Engineer: The target is the enzyme p-hydroxycinnamoyl CoA hydratase/lyase, and the site is a patch of its helices and loops.

Target sequence: MTETAESRASSPASRELGTWKTVRATVENGIAWVVLNRPDKRNCMSPTLNDEMLDVLDTVSLDSEARVLVLTGAGEAFSAGMDLKEFFRDTDALSQVERDIVQRSAFEWQGPRLRKFPLPTIAMVNGYCFGGAFLPMSNCDIAVAADDATFGLSEVNWGIIPGGNVPLAVVHTMTPRAAMYYSITGETFDGRTAAATGLVTESVPRDNLRARVLEIAEMLKSKNTTIVRGTKETIRHLRSMGWTEGENYINAKFAEALFSDTEGGRAKGLRQFLDEKSIRPGLEAYRA

Starting minibinder: MTKEEKLIKLFQAMVKHLKEKHGNATPQDYAFLAMEFENLWMLVIYTGEAEDILDEMFELYVG

How do they fit together?

Analyst: The structures and the effect of every edit are computed predictions, not measurements. The site mixes hydrophobic target residues, including L84, F88 and W158, with charged ones such as D92 and R99. The binder's second helix makes most of the contacts, flanked by its first and third.

Engineer: The starting design is the current lead. Its L40, in helix 2, rests against target L84. Any predicted binding benefit from L40S?

Analyst: None. It's predicted to be a major liability, with no reliable bound arrangement. Small, polar serine probably cannot replace leucine's hydrophobic contact.

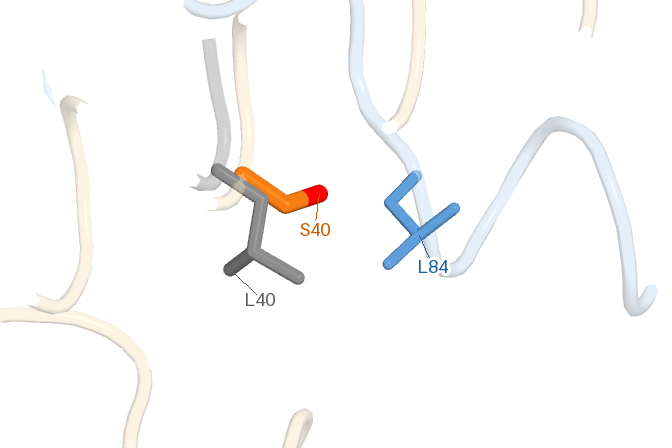
L40S beside target L84, with the old side chain gray, the new one orange and target residues blue. In every panel, a dashed line is a polar contact in that particular model; the description keeps to bonds found in a majority of the models.

Engineer: Binder A34, also in helix 2, just grazes target W158 and I160. Is A34L predicted to bind weaker than the current lead, or stronger?

Analyst: Much weaker, by the prediction. The binder can no longer be placed with confidence. Alanine's light contact may reflect a tight space that cannot take leucine.

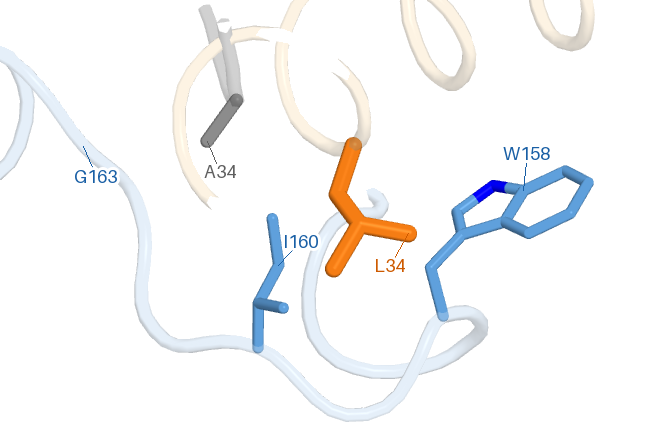
A34L with target W158, I160 and G163.

Engineer: I'm deciding whether to order N24D. Binder N24 sits in a loop, brushing target Q96 and R99. Is the variant expected to bind better or worse?

Analyst: Better; predicted binding improves, and N24D joins the current lead. D24 lies against Q96 and forms a salt bridge with R99. Aspartate is about the size of asparagine, so the gain probably comes from placing a negative charge beside the arginine.

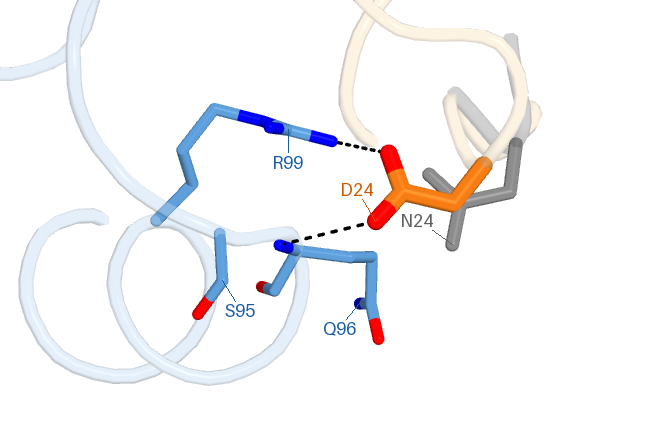
N24D with target S95, Q96 and R99.

Engineer: In binder helix 1, M14 contacts target L84 and F88. Does M14L bring any benefit?

Analyst: None. It's a predicted liability, so methionine stays. Leucine touches the same residues, and the contacts alone don't explain the drop.

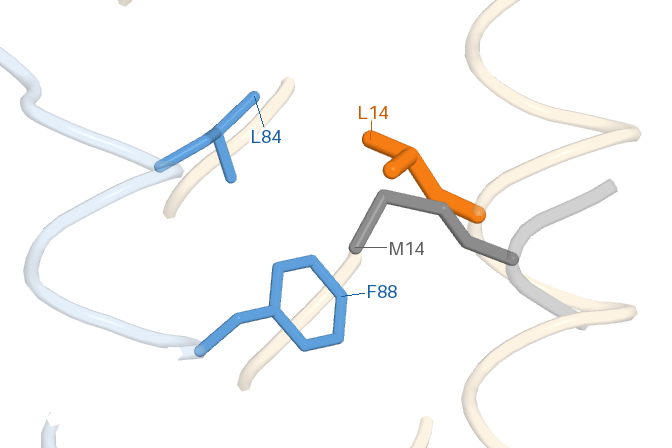
M14L with target L84 and F88.

Engineer: E36, in binder helix 2, lies against target M82, D83, L84 and F87. Would E36M be expected to bind weaker or stronger?

Analyst: Weaker, as modelled. Methionine trades D83 for target F88 and keeps the rest, while binder Q28 loses its hydrogen bonds to target D100 and Q103. A greasier side chain looks suited to these neighbors, but it may shift the helix at the expense of polar contacts elsewhere.

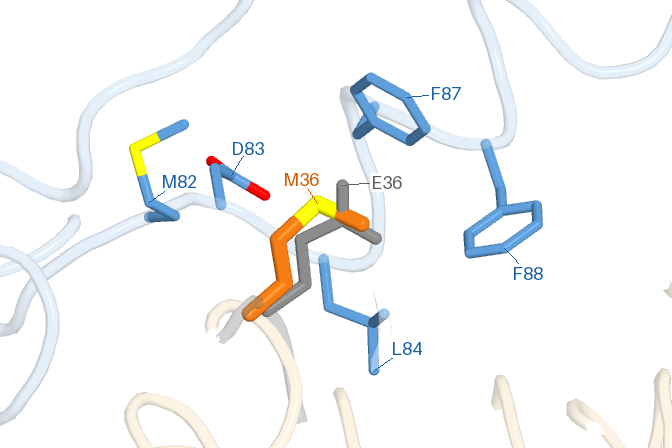
E36M with target M82, D83, L84, F87 and F88.

Engineer: Binder Y61, in helix 3, leans on target F88. If I order Y61I, is its expected binding better or worse?

Analyst: Far worse; predicted binding drops sharply, and no dependable complex emerges. Isoleucine is hydrophobic too, but probably lacks the reach and flat face that an aromatic ring offers F88.

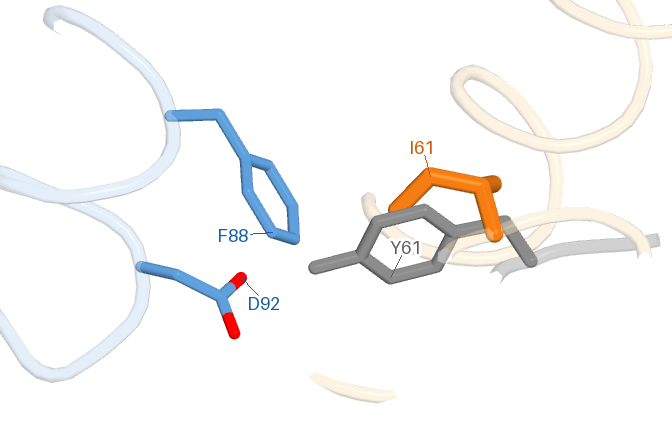
Y61I with target F88 and D92.

Engineer: Y46, late in binder helix 2, meets target F130, T150 and T188. Is anything gained with Y46N?

Analyst: Nothing. It's a severe liability in the prediction, leaving the binder's position uncertain. Asparagine likely cannot cover the surface that the tyrosine ring spans.

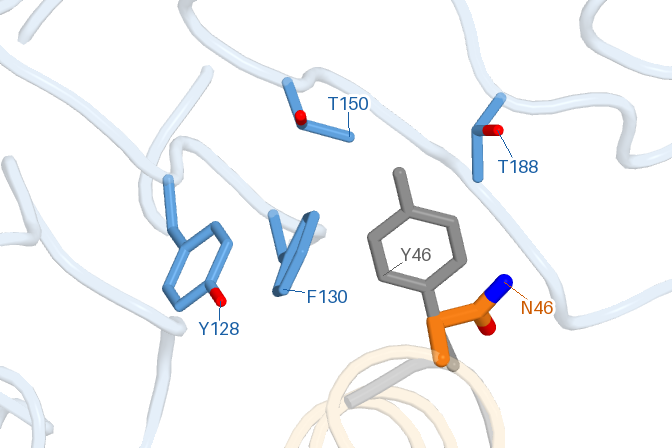
Y46N with target Y128, F130, T150 and T188.

Engineer: Binder W41, in helix 2, hydrogen-bonds to target S154 and presses against N157 and W158. Is the computed binding of W41I weaker or stronger than the current lead's?

Analyst: It's predicted to be much weaker, with no trustworthy binding mode. Isoleucine has neither tryptophan's broad ring nor its hydrogen-bond donor, and either loss could matter.

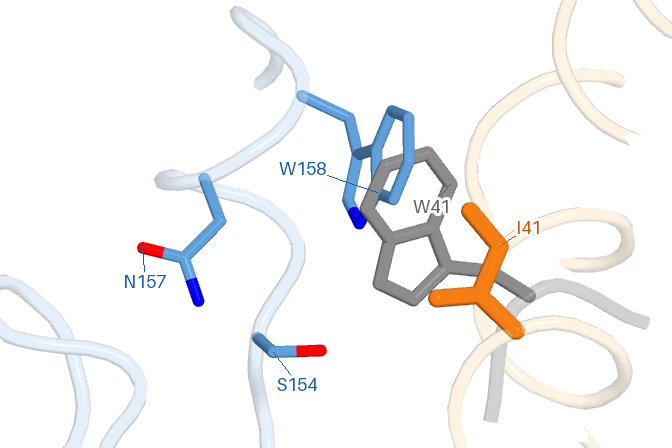
W41I with target S154, N157 and W158.

Engineer: Back at binder Y46, against target F130, T150 and T188, I'm considering ordering Y46R. Better or worse?

Analyst: Far worse; computed binding falls steeply, again without a convincing placement. Both short asparagine and long arginine fare badly, which suggests that this patch favors an uncharged aromatic ring and that length alone is insufficient.

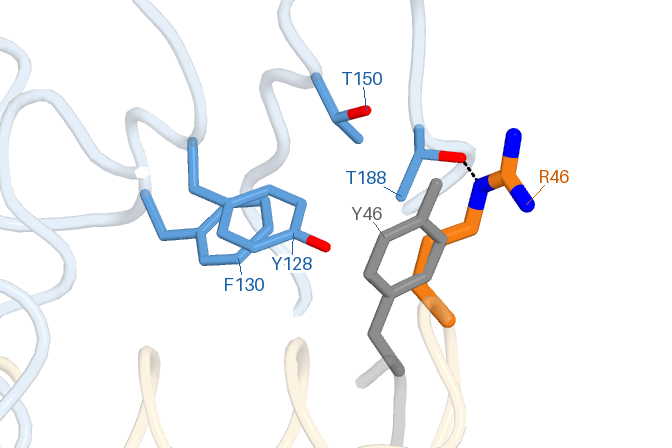
Y46R with target Y128, F130, T150 and T188.

Engineer: I8, in binder helix 1, makes only glancing contact with target W158. Any benefit from I8E?

Analyst: None. It's expected to weaken binding. Glutamate finds no lasting partner on the target, and binder W41 loses its hydrogen bond to target S154. A charge here may disturb the hydrophobic packing around W158.

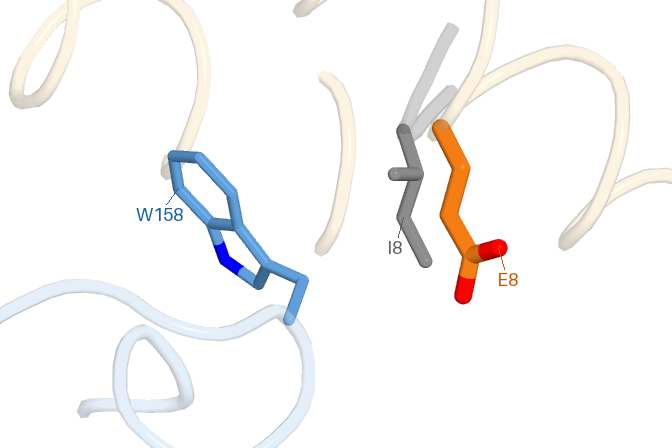
I8E with target W158.

Engineer: The next step returns to binder Y61 and its contact with target F88. Is Y61F predicted to bind weaker or stronger?

Analyst: Stronger, according to the prediction, so the current lead becomes N24D+Y61F. Phenylalanine still meets F88, which gains a contact with binder L60 and loses one with binder M14. Taken with Y61I, this suggests that the ring is what matters, and that removing the hydroxyl lets helix 3 settle better against F88.

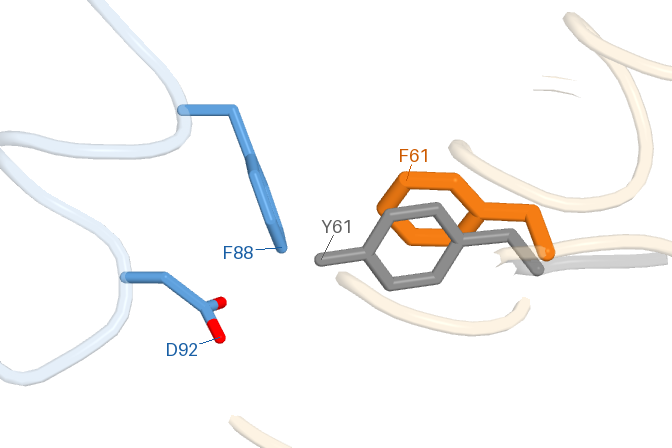
Y61F with target F88 and D92.

Engineer: Binder F32, in helix 2, nestles among target M82, F87, Q103, A106 and F107. Before I order F32M, is it expected to bind better or worse than the current lead?

Analyst: Far worse; modelled binding drops heavily. Methionine keeps F87, Q103 and F107 but loses M82 and A106, and a new contact between binder M42 and target S154 doesn't compensate. A slim, flexible chain probably underfills a pocket that suits a ring.

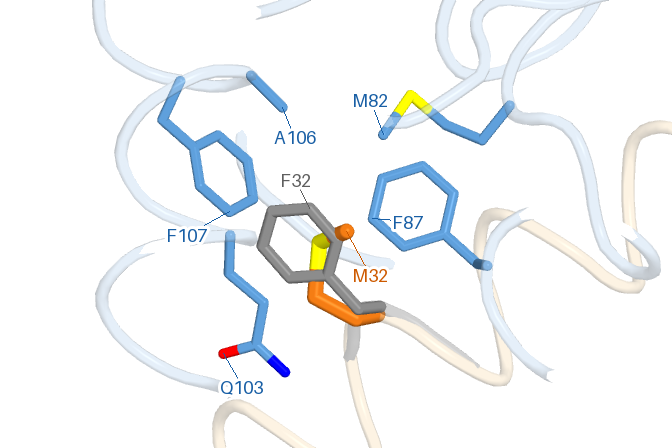
F32M with target M82, F87, Q103, A106 and F107.

Engineer: N39, midway along binder helix 2, touches target A80, G81 and M82 and hydrogen-bonds to the A80 backbone. Any computed binding benefit from N39S?

Analyst: Yes, a predicted benefit, and the current lead is now N24D+N39S+Y61F. Serine hydrogen-bonds to the backbone of both A80 and M82 and stays against G81, though binder Q28 slips away from target F107. The smaller side chain seems to fit this target loop more comfortably.

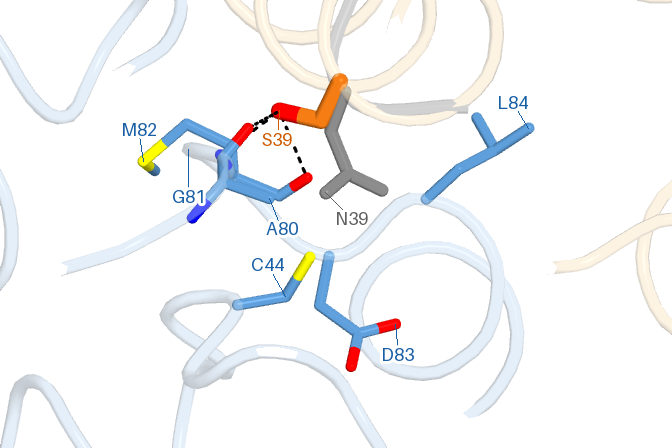
N39S with target residues including A80, G81 and M82.

Engineer: F11, in binder helix 1, sits against target W158 and I160. Would F11I be expected to bind weaker or stronger?

Analyst: Probably neither; the two are predicted to be roughly equal, and the current lead keeps F11. Isoleucine holds W158 and gives up I160, while binder I8 now settles against W158, perhaps making up the difference.

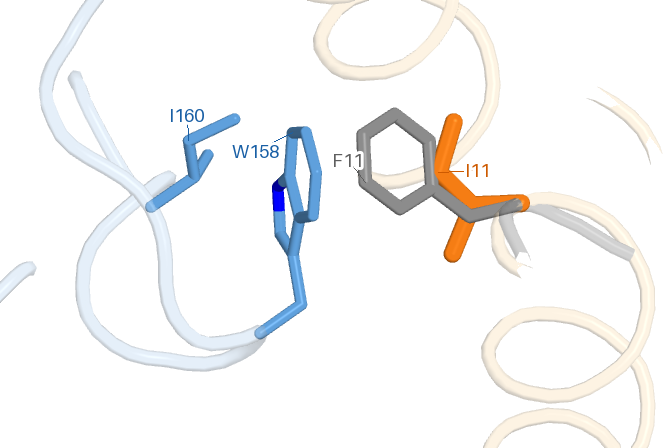
F11I with target W158 and I160.

Engineer: Binder E38, in helix 2, hydrogen-bonds to target S154 and W158 and to the backbone of S154 and E155. It also sits near E155's negative charge. If I order E38K, is its predicted binding better or worse?

Analyst: Far worse; predicted binding plunges, with no credible docked structure, so E38 stays. Reversing the charge might seem to suit E155, but lysine's side chain cannot accept hydrogen bonds. That network probably outweighs any repulsion.

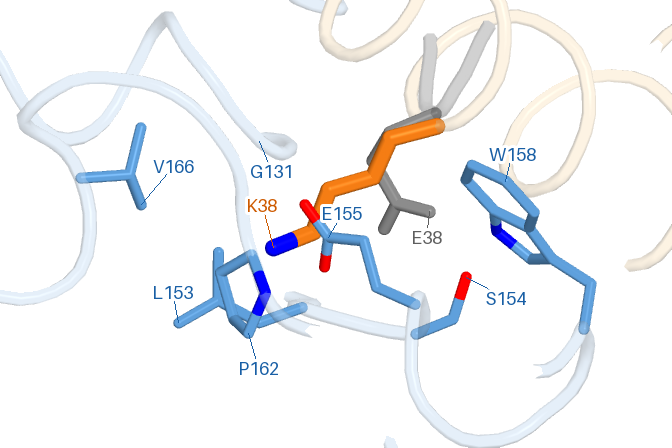
E38K laid onto the earlier design's pose, with target residues including S154, E155 and W158.

Engineer: Which design comes out best overall?

Analyst: N24D+N39S+Y61F, which has a confidently modelled interface and is predicted to bind far better than the start.

Final sequence: MTKEEKLIKLFQAMVKHLKEKHGDATPQDYAFLAMEFESLWMLVIYTGEAEDILDEMFELFVG

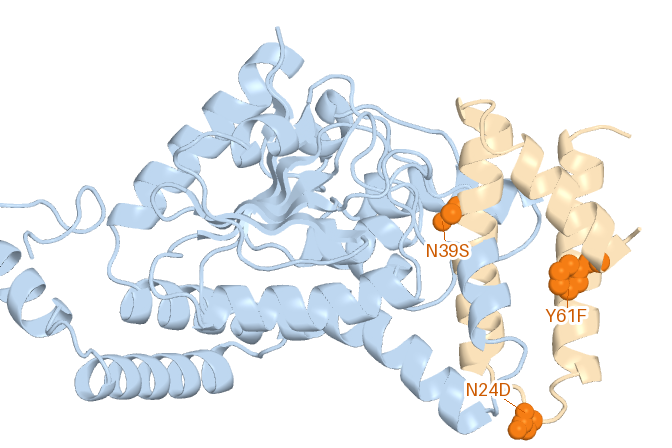
The final complex, with the target pale blue, the binder pale orange and side chains that differ from the start as orange spheres.

Engineer: So what does this target want from a binder?

Analyst: The predictions favor a central helix with aromatics at binder positions 32, 41 and 46, facing the target around F87, W158 and T150 respectively. That helix also does best with leucine at 40 and a small residue at 34. On the binder's flanking helices, phenylalanine is preferred at 61 and methionine over leucine at 14, while 11 accepts either phenylalanine or isoleucine.

Among polar contacts, the predictions favor binder D24 pairing with target R99, binder S39 bonding to the backbone of target A80 and M82, and binder E38 accepting hydrogen bonds around target S154.

They argue against removing the binder's rings at 32, 41, 46 or 61, adding bulk at 34, putting serine at 40 or glutamate at 8, swapping E36 for methionine, or reversing the charge at 38.